The binder covers a mostly β-strand surface on its target, an organic solvent tolerance-like N-terminal domain-containing protein from Cytophagales. This patch mixes basic, hydrophobic and acidic side chains.

Target sequence: MKRFLIYAFACCVLMAAQSTWAQTNKDYPNFSSKKRILYEDAQGDEILELTGNVACETAKVKIRNAQQLFYNKKTGKIIVEGLAKFTTQGKVINRVSNGAKPKRFFFYVNDDTIYIE

Starting sequence of the 81-residue minibinder: SEEELLERIIDFIKENGESLYSNGGVFTLVDDKGELKLVKDEKGNISIYLDGEEIAEIKRKSPEPLTVEELIELVRRLFSQ

Backbone model:
């Protein structure tokens, strides 16, 4: 009796785990680029710098065709420089002065708000 | 493909990583998949080339040698692992 219930429960857990695994089989953040550079900044934070047709995907934000991207693994901050395409599930906060062209935007890896400056 | 490249670099380091610090700072693997080259400079920075193109760089604060395990960990971080 106990062993029969355990087998049935294990079957259900395995099926659910397989579905969950397939749905969450992406490790975020995902990056693609031509070149990547790893270094520490002045504060001792590890920085991943990506250049060359940069793409980035998090659970909530997608970046494509970026020229340069900086990721601070300690703070979760992602800075994107140059022209890029992006989508987000959240807000876009534009801090660019009237008439000025945006220089960069940033967001945090677990957030959906993009800040343009 | 990026996972395949990462494993190729790790395998290369496992077999030859100690020589990087004793062999003048340049180490090259040529096989049927092409040329993979690791270059260590005087500051201890490590550059990785694939078929002559620089695809990766690890900038370091110190020229002190890395263990094979430390170098592998840095390469994994470089590829977002």
């Amino acid at each position: 009796m106990k062993r029969f219930l355990i087998y049935a429960f294990a079957c259900c857990v395995l099926m659910a785990a397989q579905s969950t695994w397939a749905q969450t089989n992406k490790d975020y953040p995902n990056f693609s680029s031509k070149k990547r550079i790893l270094y520490e900044d002045a504060q001792g934070d590890e920085i991943l710098e990506l250049t060359g047709n940069v793409a980035c995907e998090t659970a909530k934000v997608k970046i494509r065709n970026a020229q340069q991207l900086f990721y601070n693994k300690k703070t979760g901050k992602i800075i994107v420089e140059g022209l890029a395409k992006f989508t987000t599930q959240g807000k876009v906060i534009n801090r660019v002065s009237n008439g000025a062209k945006p220089k960069r935007f940033f967001f945090y890896v677990n957030d959906d708000t993009i800040y343009i400056e | 493909s990026e996972e395949e490249l990462l494993e190729r670099i790790i395998d290369f380091i496992k077999e030859n990583g100690e020589s990087l610090y004793s062999n003048g700072g340049v180490f090259t693997l040529v096989d049927d998949k092409g040329e993979l080259k690791l270059v260590k400079d005087e500051k201890g920075n490590i550059s990785i080339y694939l078929d002559g193109e620089e695809i990766a760089e690890i900038k370091r604060k110190s020229p002190e040698p890395l263990t094979v395990e430390e170098l592998i960990e840095l390469v994994r971080r470089l590829f977002s692992q």

The binder's fourth strand pairs with the backbone of target R36 and L38, and its side chains reach target K35, I37 and Y39, with the adjoining loop reaching E40. Its third helix lies alongside, meeting target R36, I37, L38 and E46. All structures here are computed rather than measured, so every effect on binding is a prediction.

Each variant is made from, and compared with, the current lead, which is initially the starting design.

## Variant 1

How do E2->W, E57->D and I58->Y affect affinity for the target?

Prediction: Affinity decreases sharply, and the edits are dropped. In the current lead, binder E2 and E57 form salt bridges with target R36 and K35, respectively, while binder I58 grazes target L38. The variant cannot be placed reliably on the target, so its contacts cannot show which edit is responsible.

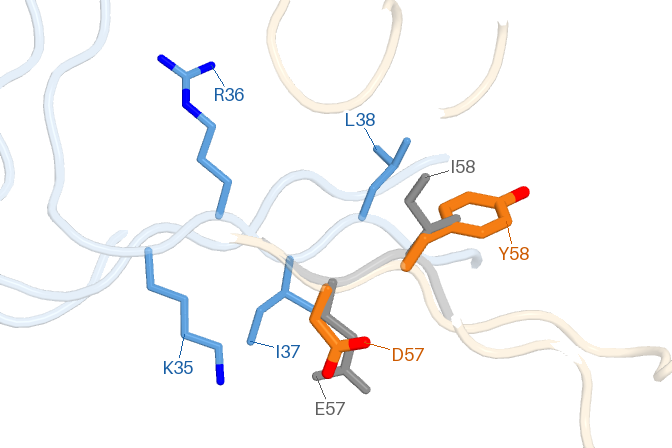
E57->D and I58->Y near target K35, R36, I37 and L38, with old side chains gray, new ones orange and target residues blue. Here and below, any dashes link polar atoms that lie close in one sampled model; the discussion ignores those that don't recur across predictions.

## Variant 2

Would E54->D, E57->D and L78->M tighten or loosen the grip on the target?

Prediction: Neither, likely, so the current lead stays. Both aspartates, though shorter, keep their salt bridges with target K35. Binder M78 retains packing on target R36 and adds a backbone hydrogen bond to it, but loses leucine's packing on I37 and L38. Binder L74 now rests on L38, perhaps compensating.

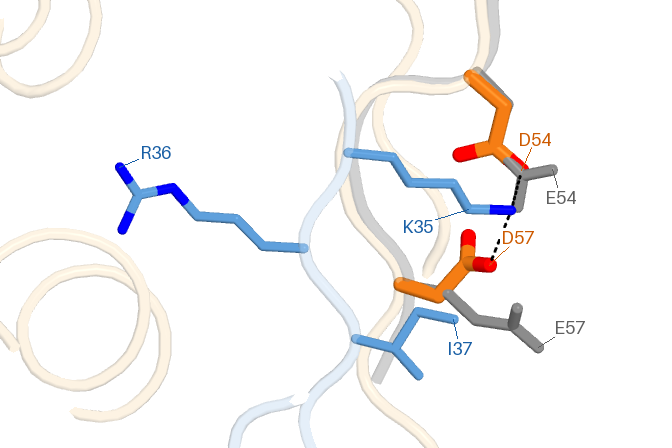
E57->D and E54->D beside target K35, R36 and I37.

## Variant 3

Do I13->L and F79->L leave the design binding the target better or worse than the current lead?

Prediction: Neither; binding looks about equal, and the edits are not kept. Binder position 13 has no lasting target contact in either form. At position 79, leucine only brushes target R36, where phenylalanine lies against it, apparently at little cost.

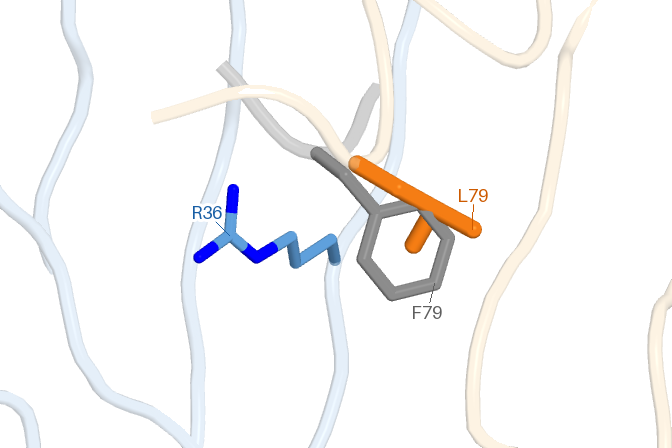
F79->L beside target R36.

## Variant 4

Does the variant with K59->M and K61->G lose or gain affinity?

Prediction: It loses affinity and is set aside. Binder K59 originally lies across target I37 and Y39, while binder K61 forms a salt bridge with target E40. The variant has no dependable bound arrangement. Removing positive charge near E40 is a plausible cause, though neither edit is tested alone.

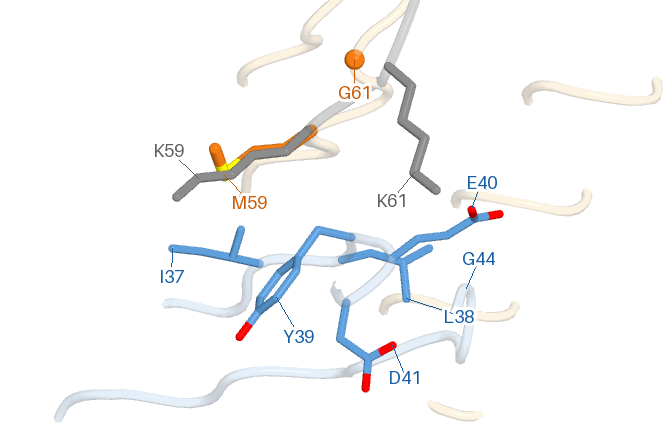
K59->M and K61->G near target I37, Y39, E40 and D41.

## Variant 5

Could Y21->E and G24->P give the binder a tighter hold?

Prediction: No, the hold stays similar, and the current lead remains. These positions, in the binder's second helix and a loop, make no persistent target contact before or after. Binder L74 settles against target L38 without evident benefit.

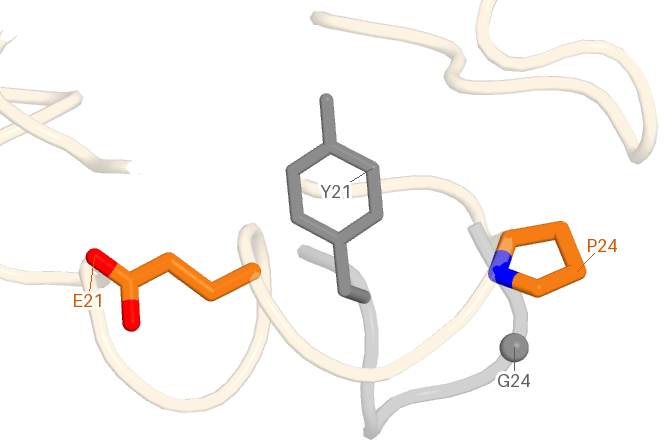
Y21->E and G24->P, with no target residue close enough to draw.

## Variant 6

What effect do A56->T and L78->F have on affinity?

Prediction: Affinity decreases greatly, so both edits are discarded. Binder A56 lightly touches target K35 and R36, and binder L78 nestles against target R36, I37 and L38. No reliable complex emerges for the variant. Since flexible methionine is tolerated at position 78, a rigid ring may crowd that site, but branched threonine could also be responsible.

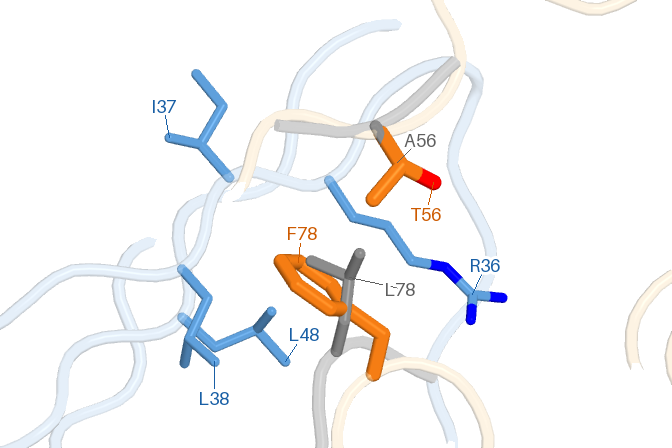
L78->F and A56->T near target R36, I37, L38 and L48.

## Variant 7

Would K59->E and L74->V tighten or loosen the grip?

Prediction: Loosen it, so the current lead stands. Binder E59 keeps lysine's packing on target I37 and Y39 and its backbone bond to L38. Binder V74, like leucine, only skims L38. These contacts do not explain the loss, although a new negative charge near target E40 may be unfavorable.

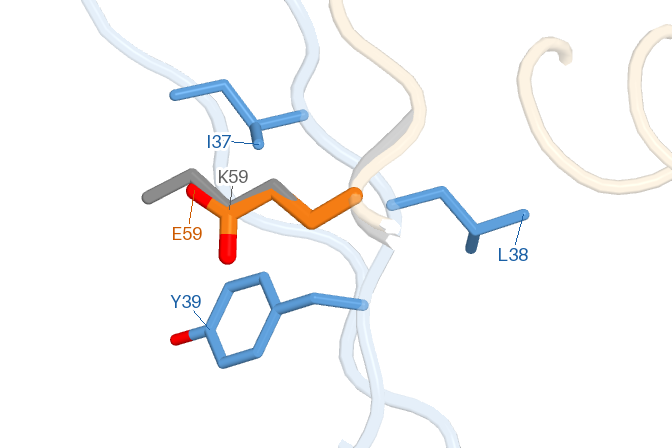
K59->E beside target I37, L38 and Y39.

## Variant 8

With F27->Y and F79->Y, does the design bind the target better or worse than the current lead?

Prediction: Better, and this variant becomes the current lead. Each edit adds a hydroxyl to an aromatic ring. Binder position 27 still has no stable target contact, while Y79 rests against target R36 as phenylalanine does. A more polar ring may suit that arginine, but the contacts do not reveal which edit helps.

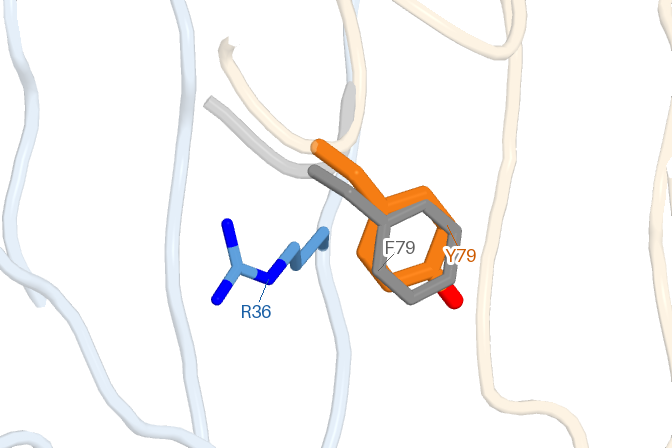
F79->Y beside target R36.

## Variant 9

Does the variant with V30->T, Y49->F and S80->P lose or gain affinity?

Prediction: It gains a great deal and becomes the current lead, retaining Y27 and Y79. Binder positions 30 and 49 stay off the interface. Binder S80 only grazes target F31, R36, L48 and K73, whereas P80 sits against target Y28 and L48.

Proline's nonpolar ring may suit that patch while stiffening the loop, although the edit is not isolated. The predicted gain comes even as binder R77 loses a backbone hydrogen bond to target K73 and binder L78 loses its packing on target I37.

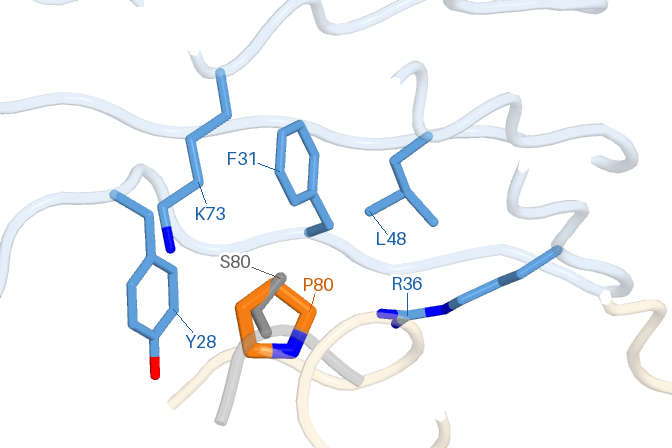
S80->P among target Y28, F31, R36, L48 and K73.

## Variant 10

Could E3->K, L5->I and E73->S strengthen the binder's hold?

Prediction: No, the hold stays similar, and none is carried forward. None of these binder helix positions engages the target steadily, before or after. Contacts added elsewhere, including binder P80 against target F31, bring no clear advantage.

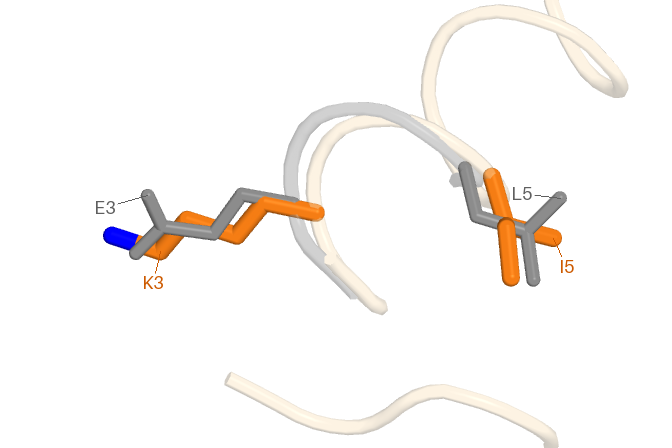
E3->K and L5->I, with no target residue near enough to show.

## Variant 11

How do E3->K, L66->I and L74->K affect affinity?

Prediction: There is no discernible effect, and the current lead stays. Binder positions 3 and 66 remain outside the interface. Where binder L74 brushes target L38, lysine lays its long chain against it and forms a salt bridge with target E46. The cost of drawing charges out of water may offset that attraction.

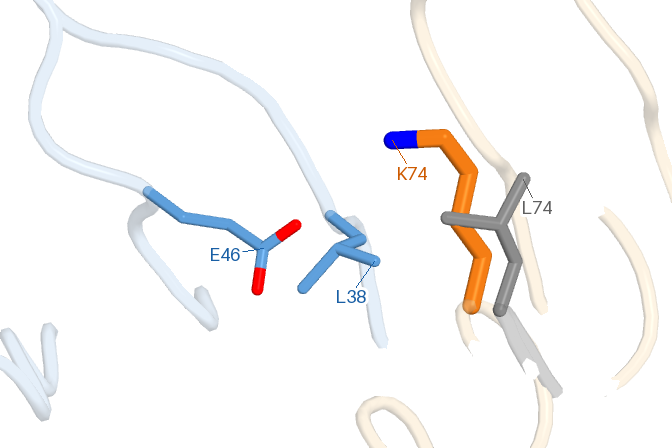
L74->K beside target L38 and E46.

## Variant 12

Would E54->L, E57->V and K59->W tighten or loosen the grip?

Prediction: Loosen it, and the edits are dropped. Binder L54 still touches target K35 but cannot keep glutamate's salt bridge. Binder V57 and W59 preserve the backbone pairing and the packing on target I37, with W59 also covering Y39. This suggests that the strand benefits from complementary charges as well as packing.

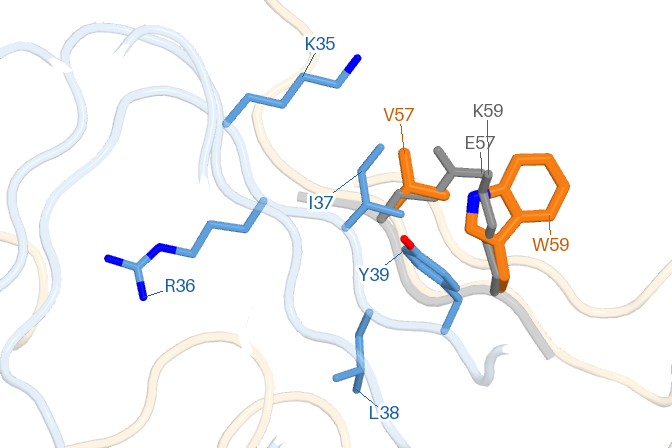
E57->V and K59->W along target K35, R36, I37, L38 and Y39.

## Variant 13

Does the variant with L6->K, Y21->Q and L74->K bind the target better or worse than the current lead?

Prediction: Neither; binding looks about equal, leaving the current lead in place. Binder positions 6 and 21 make no lasting target contact either way. Binder K74 again replaces a glancing touch on target L38 with closer packing and a salt bridge to target E46.

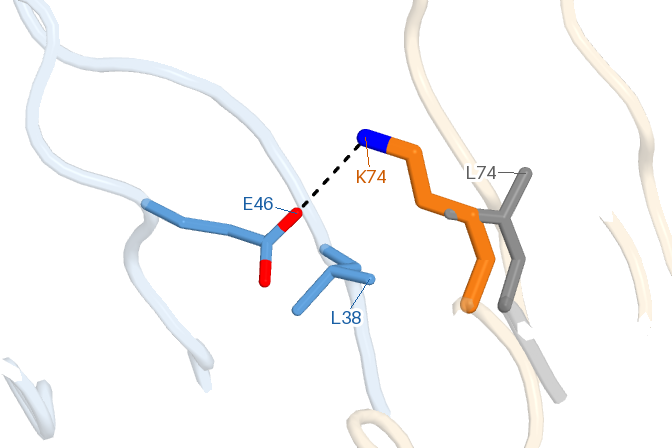
L74->K with target L38 and E46.

## Variant 14

Is affinity lost or gained with E2->S, N23->P and L29->K?

Prediction: There is neither gain nor loss, and the edits are not adopted. Binder S2 gives up the salt bridge with target R36 and scarcely reaches it, while binder positions 23 and 29 remain uninvolved. That bridge may be dispensable, though a regained one between binder E57 and target K35 could compensate.

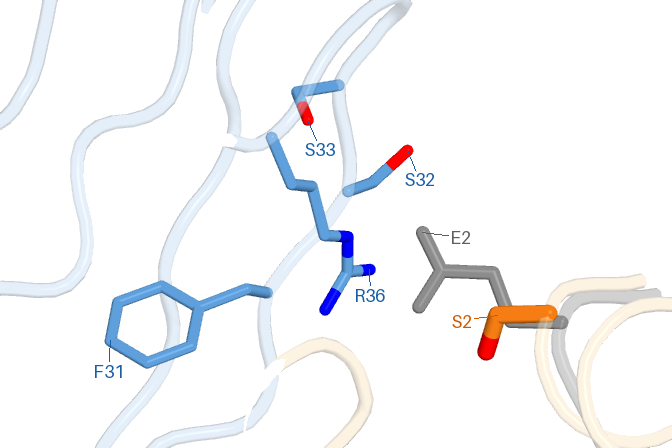
E2->S near target F31, S32, S33 and R36.

## Variant 15

Could E2->S and L74->K together give a tighter hold?

Prediction: No, the hold stays similar, so the current lead is retained. The binder trades its position 2 salt bridge with target R36 for one between its K74 and target E46, plus packing on target L38. Both edits also appear separately in neutral variants, suggesting that neither bridge is decisive.

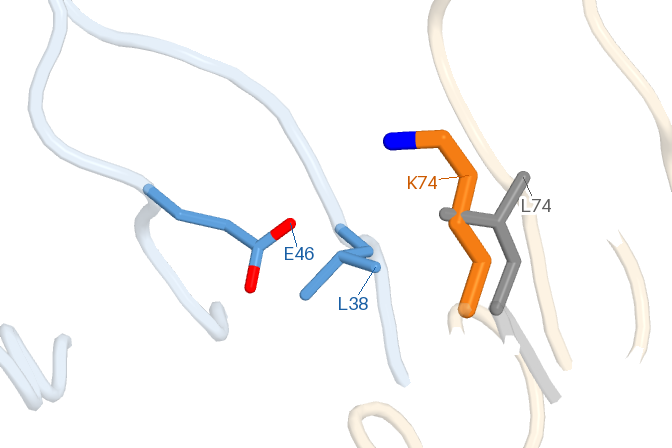
L74->K next to target L38 and E46.

## Variant 16

What do E3->K and G24->P do to affinity?

Prediction: They have no discernible effect and are not kept. Neither binder position holds a target contact before or after. Binder E57 regains its salt bridge with target K35, and binder L78 its packing on target I37, to no apparent advantage.

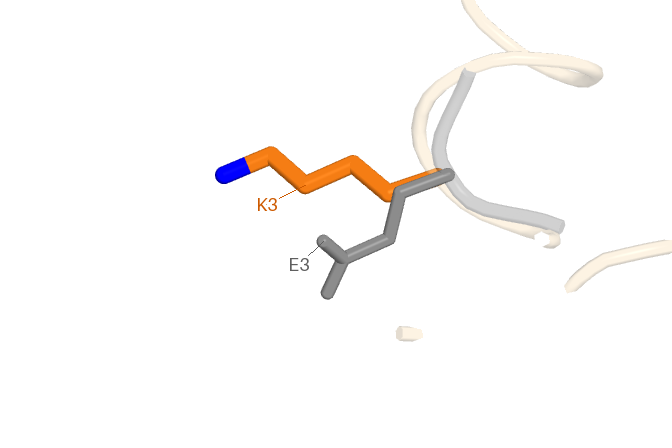
E3->K, with no target residue within drawing range.

## Variant 17

Would I55->D, R77->Y and L78->M tighten or loosen the grip?

Prediction: Loosen it greatly, and the variant is discarded. Binder D55 keeps its backbone bond to target R36 and adds a salt bridge, while M78 preserves leucine's contacts. Binder Y77 loses arginine's salt bridge with target E46 and spreads over target Y28, L38, L48 and K73, as binder P80 comes off L48.

Since L78->M is tolerated in variant 2, suspicion falls on the other edits. Tyrosine may displace proline, and aspartate generally suits strands poorly.

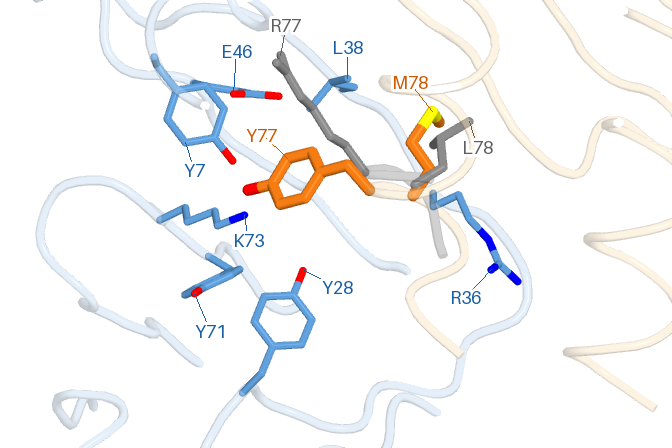
R77->Y and L78->M near target Y28, R36, L38, E46 and K73, with the old binder laid onto the new pose.

## Variant 18

Do E53->Q, E54->D and I55->V leave the design binding the target better or worse?

Prediction: Neither; binding looks about equal, and the current lead stays. Binder Q53 loses the salt bridge with target K34, but D54 keeps the one with target K35. Binder V55, a strand-friendly residue like isoleucine, preserves the backbone bond to target R36. The K34 bridge therefore seems optional.

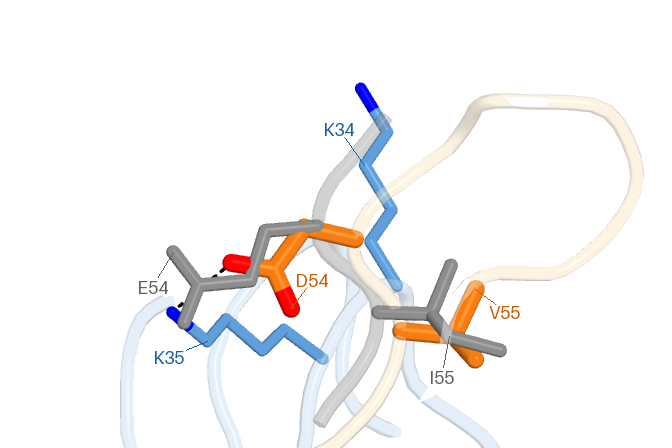
I55->V and E54->D near target K34 and K35.

## What this target wants

The best design overall is variant 9, predicted to bind far better than the start. It carries F27->Y, V30->T, Y49->F, F79->Y and S80->P.

Final sequence: SEEELLERIIDFIKENGESLYSNGGVYTLTDDKGELKLVKDEKGNISIFLDGEEIAEIKRKSPEPLTVEELIELVRRLYPQ

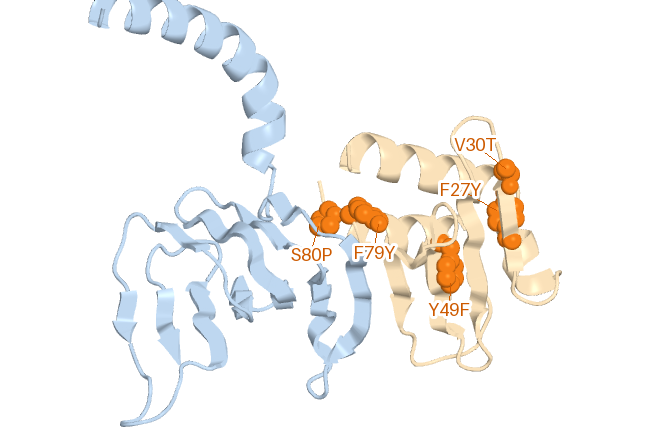
The whole final complex, with the target pale blue, the binder pale orange and side chains that differ from the start as orange spheres.

The predictions favor a binder strand whose positions 55, 57 and 59 pair with the backbone of target R36 and L38. Isoleucine or valine suits position 55, and either acidic residue suits 57. The preferred charges complement the target: an acid at binder position 54 for target K35, lysine at 59 across target I37 and Y39, and lysine at 61 for target E40.

Beside that strand, the predictions favor binder R77 paired with target E46, leucine or methionine at 78, tyrosine at 79 against target R36, and proline at 80 against target Y28 and L48. Salt bridges from binder positions 2, 53 and 74 appear to add little.

The computed losses argue against removing the charges at binder positions 54, 59 and 61, placing aromatic rings at 2, 58, 77 or 78, or introducing D55 or T56. Because the edits come in groups, each of these single-position preferences remains an inference.